Design review of a minibinder against a putative metal-dependent hydrolase from Cohnella

This site on a putative metal-dependent hydrolase from Cohnella mixes histidines, charged side chains, aromatic rings and exposed loop backbone. A binder has to cover the nonpolar patches while replacing the hydrogen bonds that the polar groups otherwise make with water. Every structure and outcome here is computed, and none is measured.

Target sequence: MSDLEQLKYPIGNFSYDENTAAEQRQTRIEELALTASRLREAIEGLNDGQLDTPYRPGGWTVRQVVHHVADASMNGLIRAKLALTEQQPLVKTFEENDWVKLQDSSLLPVEPSLKMLEGIHERMDALLRSLPPESFSLAFQHPVSGLNTLDRLVAYFAWHGKQHAAHITSLRQREGW

Starting minibinder, 63 residues: VPYEDLTEDEQRAQGVAYLVEKRRRRAANGEDPMIDDDEFQYAIQGQGGFQYTPEDIAYILSQ

In silico complex, binder last:
Amino acid sequence: MSDLEQLKYPIGNFSYDENTAAEQRQTRIEELALTASRLREAIEGLNDGQLDTPYRPGGWTVRQVVHHVADASMNGLIRAKLALTEQQPLVKTFEENDWVKLQDSSLLPVEPSLKMLEGIHERMDALLRSLPPESFSLAFQHPVSGLNTLDRLVAYFAWHGKQHAAHITSLRQREGW
Amino acid sequence: VPYEDLTEDEQRAQGVAYLVEKRRRRAANGEDPMIDDDEFQYAIQGQGGFQYTPEDIAYILSQ
Repeated sequence: MSDLEQLKYPIGNFSYDENTAAEQRQTRIEELALTASRLREAIEGLNDGQLDTPYRPGGWTVRQVVHHVADASMNGLIRAKLALTEQQPLVKTFEENDWVKLQDSSLLPVEPSLKMLEGIHERMDALLRSLPPESFSLAFQHPVSGLNTLDRLVAYFAWHGKQHAAHITSLRQREGW
Repeated sequence: VPYEDLTEDEQRAQGVAYLVEKRRRRAANGEDPMIDDDEFQYAIQGQGGFQYTPEDIAYILSQ
């Protein structure tokens, strides 16, 4: 019961208060920039059998989690640029469960996605640090979550990378790896 | 009708329909329909641009 919830949400659910977004912005940008190094540290020393272990019953394998974070961050960078260059554009969702079943997520070594994460987050960090404060109110429309400001996108991805790293580190702790 | 011309209620209704279909697809594939979909969890907590009603959430979860 609560064991499954702890496995799914080791650092808790995403939480966002638009009224405090500006004061938390710099901290979140800093957290966001650590995504690739967090994932590399989380998987350090794991062999293929360990990488192919589900992080929880019914969940994705560690391998799939790493590739998913790269796919999600790629979409995040795209959505940030769309919000900055268009008028609240409607973005396309992606089906995470379908994407992780593809060969490049289910079978591929993790290094290509770790390299992607390094490049994506380096570019995202440079982009975000270049923006004047008023740009963080620019937004895109998401068909499920509605209007998403850049501040919310930053908050979400700062949390998202930590959550998935915690999926891996919690598994390692449970297994004694 | 372009998405931006929909009312917020109409946009929310499309979000409900999307989540219902997503759950049905997961169930048909033998997957847990109440899983790690960050966008779904975020949506049901009311922390988005949409404020999904308790009735919307109950409906989505009943599917």

Each trial edits the reference, the best binder so far, which is initially the starting design.

Trial 1 puts glutamate in place of Met34 and proline in place of Gly49, and scores level with the reference. The proline lies against target Ser145, Gly146, Leu147 and Arg152, which glycine only grazes, while the glutamate brushes target Lys8. Losses elsewhere, including the hydrogen bond from binder Asp38 to target His160, may offset the added packing.

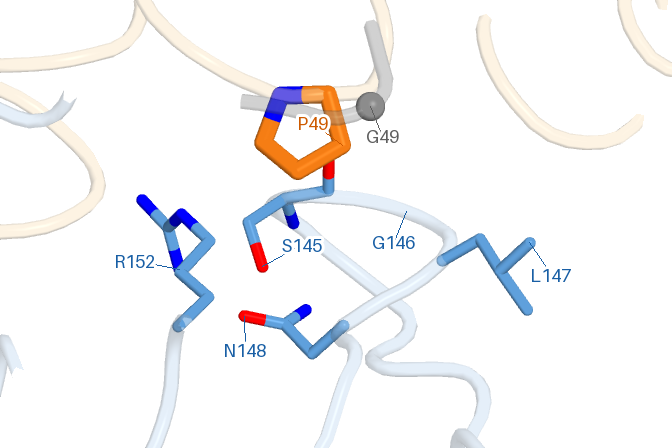
Proline in place of Gly49 near target Ser145 to Asn148 and Arg152, with the old residue gray, the new orange and the target blue. Dashes in these pictures mark polar contacts in a single prediction; some don't hold up in repeat predictions, and the text doesn't count them.

In trial 2, with alanine in place of Glu31 and valine in place of Asp38, predicted affinity falls. The edits remove, respectively, a salt bridge to target Lys101 and hydrogen bonds to target Tyr156 and His160. Either loss could matter, and the variant cannot be placed reliably.

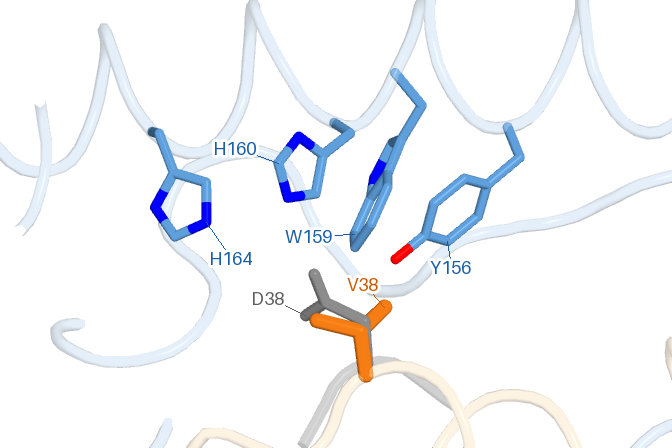
Valine in place of Asp38, near target Tyr156, Trp159, His160 and His164.

Valine in place of Tyr42 and alanine in place of Gly48 leave predicted affinity about unchanged in trial 3. Both new residues touch target Ser145, but the tyrosine's packing against target Phe14 and Arg152 disappears. The contacts do not explain why this is tolerated.

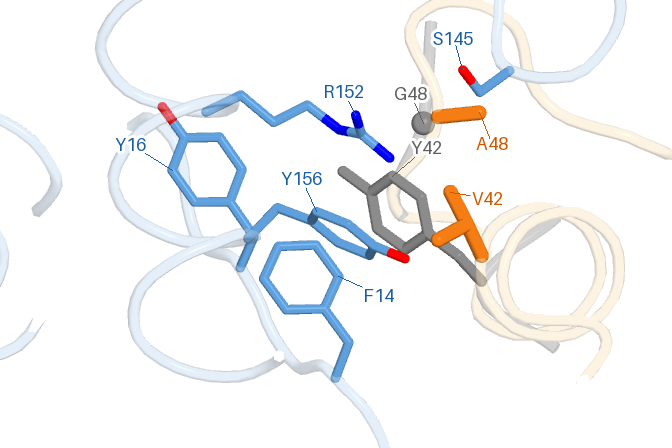
Valine in place of Tyr42 and alanine in place of Gly48, near target Phe14, Ser145 and Arg152.

Trial 4, with valine in place of Asp37 and histidine in place of Tyr52, scores far below the reference. Removing an acid beside target Glu96 might be expected to help, whereas the shorter histidine may miss the tyrosine's hydrogen bond to the backbone of target Val144. Without a dependable structure, the cause stays open.

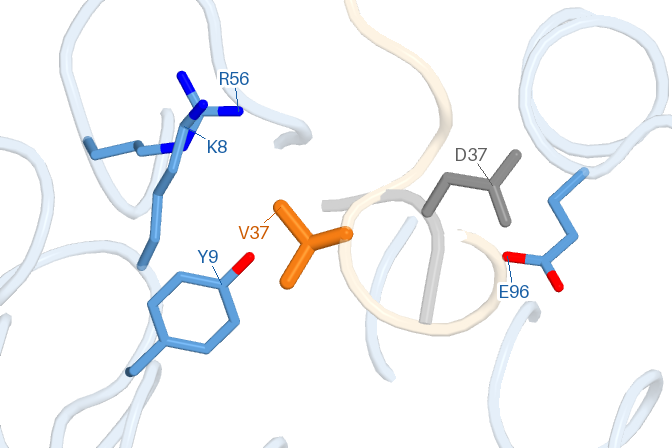
Valine in place of Asp37, near target Lys8, Tyr9, Arg56 and Glu96.

Asparagine in place of Tyr18 and tyrosine in place of Phe50 make a poorer predicted binder in trial 5. In the reference, both original rings cover target Val144, and binder Tyr18 hydrogen-bonds to target Thr93 and Glu95. Shrinking one side chain and making the other more polar may disturb this arrangement, though the variant's placement is uncertain.

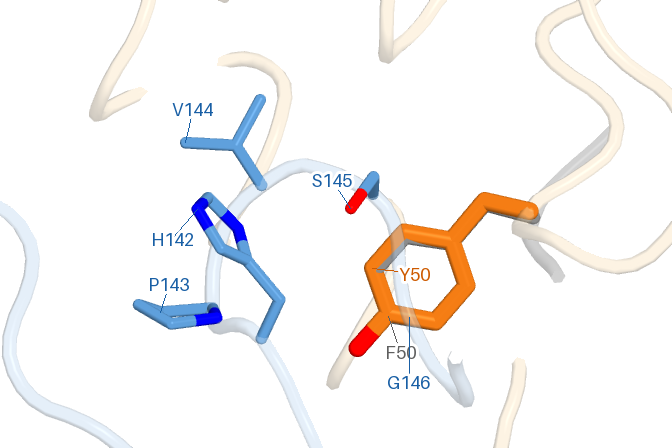
Tyrosine in place of Phe50, beside target His142 to Gly146.

Trial 6 puts aspartate in place of Gln47 and proline in place of Gly49, and predicted affinity rises sharply. The aspartate keeps the glutamine's contacts with target Ser15, Tyr16 and Arg152, adds packing against that tyrosine, and pairs its backbone with that of target Phe14. The proline again covers target Ser145 to Leu147, and binder Asp38 gains a hydrogen bond to target His68.

A short carboxylate is well suited to accepting a backbone hydrogen bond, and proline may stiffen the loop. Since the proline brings no net gain in trial 1, the aspartate or the combination is the likelier cause. Both edits enter the new reference.

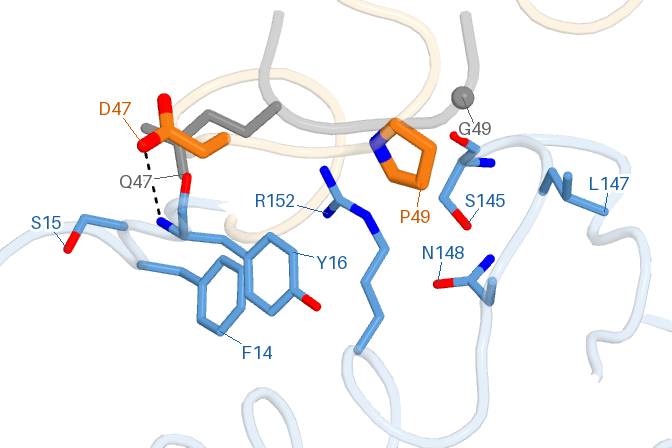
Aspartate in place of Gln47 and proline in place of Gly49, near target Phe14 to Tyr16, Leu147 and Arg152.

With glutamate in place of Asp36 and asparagine in place of Asp47, the modelled interface deteriorates in trial 7. The glutamate preserves the bonds to target Tyr55 and Arg56. The asparagine still reaches target Phe14 but loses the backbone pairing there and the hydrogen bond to target Tyr16, making it the stronger suspect.

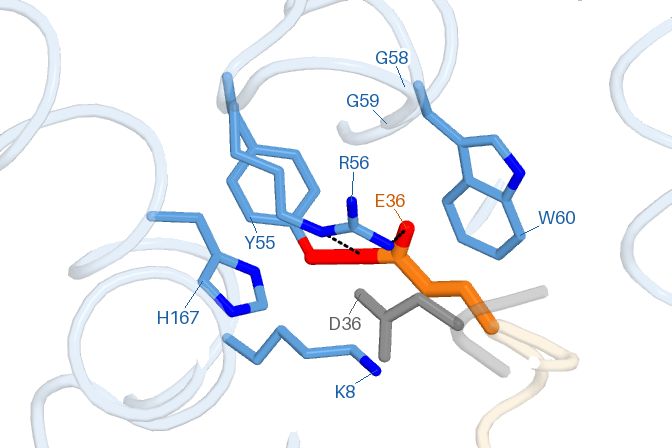
Glutamate in place of Asp36, near target Lys8, Tyr55 and Arg56.

Trial 8 combines leucine in place of Tyr42 with asparagine in place of Asp47, and predicted affinity falls steeply. The asparagine gives up the same bonds as before. In this reference, the tyrosine rests against target Phe14, Ser145, Asn148 and Tyr156 and hydrogen-bonds to target Asn148 and Arg152. Leucine keeps only the phenylalanine contact, which plausibly explains the larger drop.

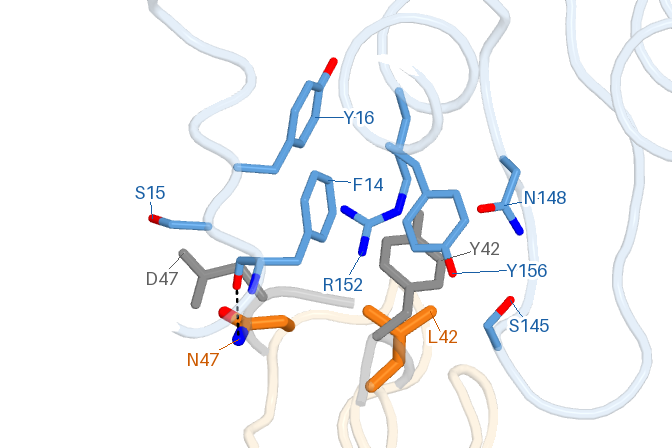
Leucine in place of Tyr42 and asparagine in place of Asp47, near target Phe14, Tyr16, Asn148 and Arg152.

Tyrosine in place of Glu39 and valine in place of Tyr42 give a much poorer predicted binder in trial 9. The new tyrosine touches target His142 but lacks the glutamate's hydrogen bonds to it and to target Thr93. Valine retains some packing, with no bonds to target Asn148 or Arg152. It is tolerated in trial 3, so the cost may come from its partner edit or from the richer contacts of binder Tyr42 in this reference.

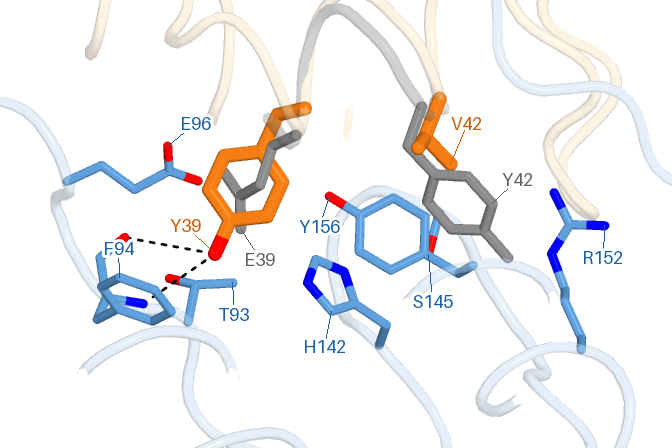
Tyrosine in place of Glu39 and valine in place of Tyr42, near target Thr93, His142, Arg152 and Tyr156.

In trial 10, tyrosine in place of Gly48 and valine in place of Tyr52 are predicted to destabilize the complex greatly. No trustworthy structure emerges. A large ring may crowd the loop near target Ser145, and valine's side chain cannot hydrogen-bond to the backbone of target Val144.

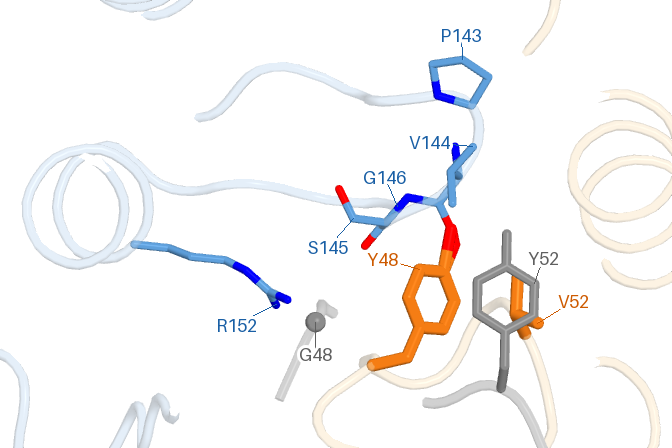
Tyrosine in place of Gly48 and valine in place of Tyr52, near target Pro143 to Gly146 and Arg152.

Trial 11, with lysine in place of Asp37 and leucine in place of Asp38, scores far below the reference. Lysine might complement target Glu96, but leucine cannot reproduce the hydrogen bonds from binder Asp38 to target His68, His160 and His164. That loss is a plausible cause, although the new contacts cannot be established.

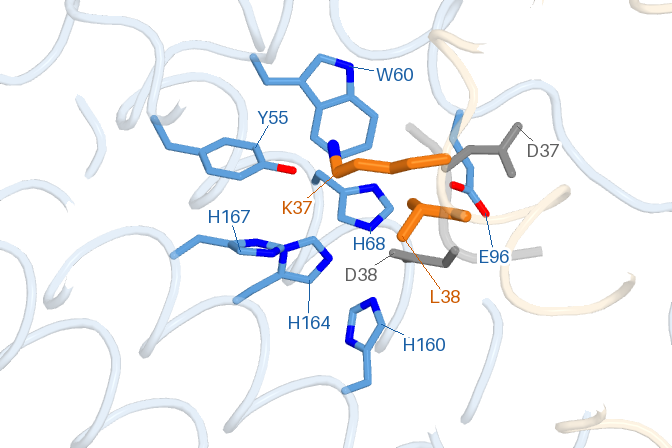
Lysine in place of Asp37 and leucine in place of Asp38, laid onto the reference pose near target His68, Glu96, His160 and His164.

With glutamate in place of Met34 and serine in place of Gly48, the modelled interface improves in trial 12. The serine settles against target Ser145, although binder Ala43 loses its packing there and on target Val144. The glutamate only skims target Lys8, where methionine has no lasting contact. The small serine may fit the loop more snugly, but neither edit is tested alone. Both carry forward into the reference.

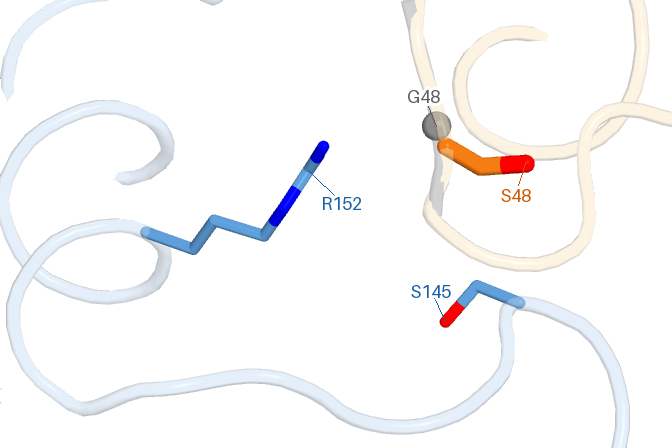
Serine in place of Gly48, near target Ser145 and Arg152.

Trial 13 puts arginine in place of Asn29 and asparagine in place of Gln45, and predicted affinity holds steady. The arginine gains a salt bridge to target Asp98 but approaches the like charge of target Lys101. The shorter asparagine loses hydrogen bonds to target Tyr9 and Asn13. Gains and losses may cancel, and neither edit is kept.

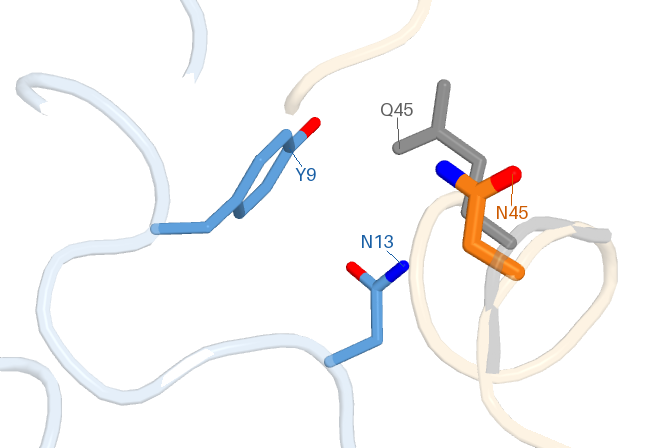
Asparagine in place of Gln45, near target Tyr9 and Asn13.

Alanine in place of Gly15 and glutamine in place of Asp47 score far below the reference in trial 14. The alanine adds packing against target Val144, but the glutamine keeps only its backbone bond to target Arg152. Binder Asp38 also loses its bond to target His68. This mirrors trial 6 and supports the inference that binder Asp47 helps seat the wider interface.

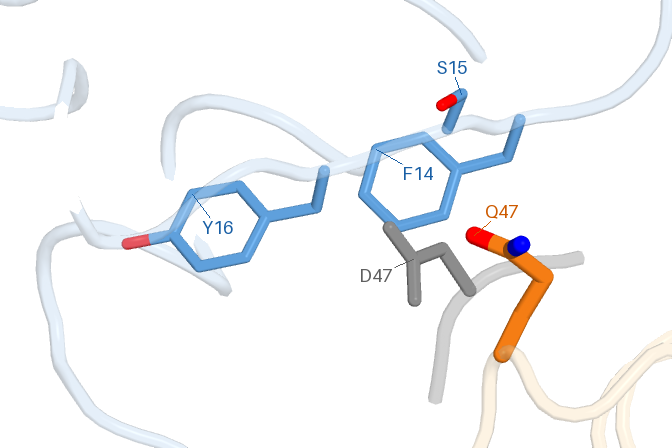
Glutamine in place of Asp47, beside target Phe14, Ser15 and Tyr16.

In trial 15, with serine in place of Arg26 and aspartate in place of Pro49, predicted affinity falls markedly. Arginine and serine alike hardly reach target Asn97. The aspartate makes hydrogen bonds to the backbone of target Ser145 and Leu147, yet covers less surface, and binder Asp38 loses its bond to target His164. The new bonds may not repay the loss of proline's packing and rigidity.

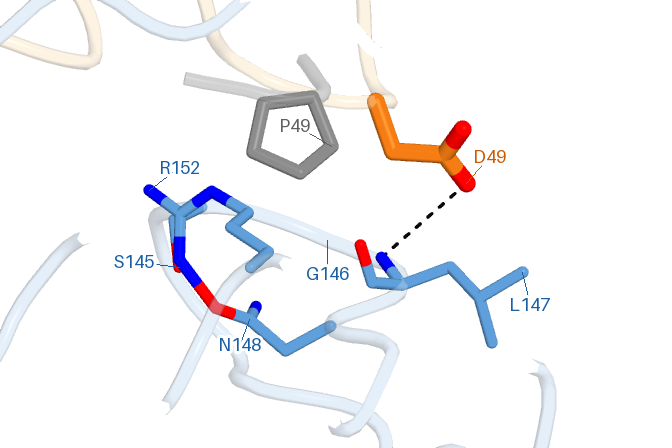
Aspartate in place of Pro49, near target Ser145 to Asn148 and Arg152.

Trial 16, with asparagine in place of Asp38 and leucine in place of Tyr52, yields a far poorer predicted binder. Its position on the target is unresolved. The target's histidines may need a charged partner that a similarly sized amide cannot replace, but leucine also removes the hydroxyl that bonds to target Val144.

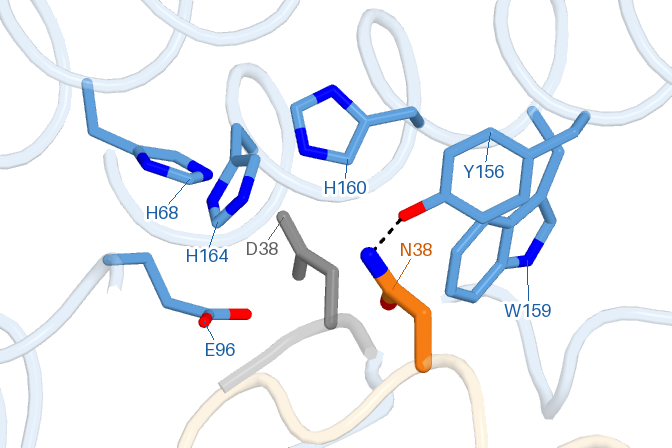
Asparagine in place of Asp38, near target His68, Glu96, His160 and His164.

With serine in place of Glu39 and aspartate in place of Pro49, the modelled interface deteriorates severely in trial 17. Serine keeps the backbone bond to target Glu96 but no longer touches target Val144. The aspartate loses the proline's packing and lies near target Glu18, where repulsion is likely. Binder Asp38 again parts from target His164.

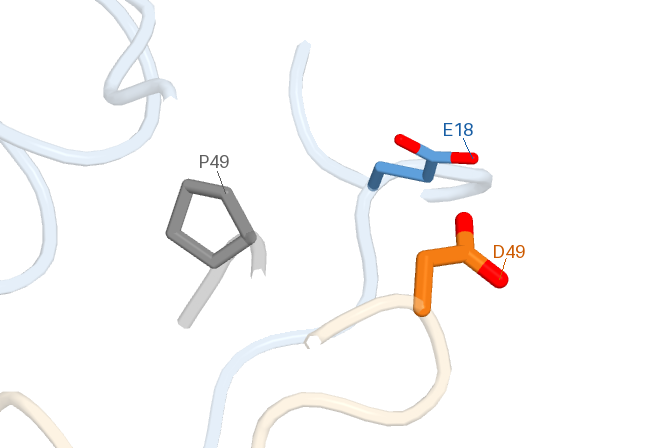
Aspartate in place of Pro49 near target Glu18, with the old binder laid onto the new pose.

The best design is the reference from trial 12, a far better predicted binder than the start, with a confidently modelled interface. It carries Glu34, Asp47, Ser48 and Pro49.

Final sequence: VPYEDLTEDEQRAQGVAYLVEKRRRRAANGEDPEIDDDEFQYAIQGDSPFQYTPEDIAYILSQ

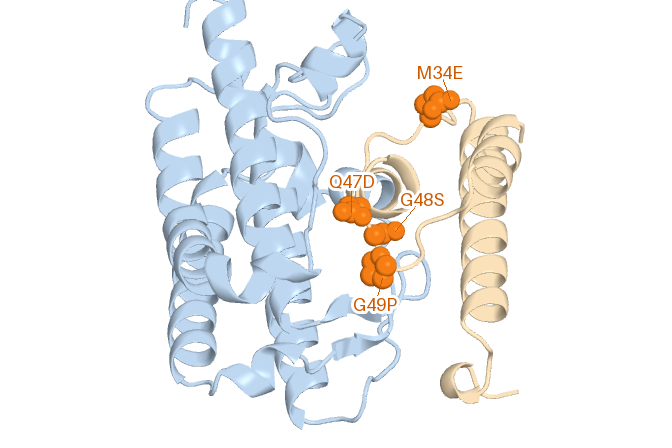
The whole final complex, with the target pale blue, the binder pale orange and side chains that differ from the start as orange spheres.

The predictions favor a binder loop with aspartate at 47 against the backbone of target Phe14 to Tyr16, a small residue such as serine at 48, and proline at 49 over target Ser145 to Leu147. In the binder's second helix, they favor aspartate at 38 facing the histidines, glutamate at 39, and tyrosine at 42 for both packing and hydrogen bonding. Binder Tyr18, Phe50 and Tyr52 supply aromatic side chains around target Val144, while binder Lys22, Arg25, Glu31 and Asp36 provide salt bridges.

Because every edit has a partner, these preferences remain inferences. On that footing, the predictions argue against neutral residues at binder positions 38 and 47, bulk at 48, aspartate at 49, and replacing the tyrosine at 52.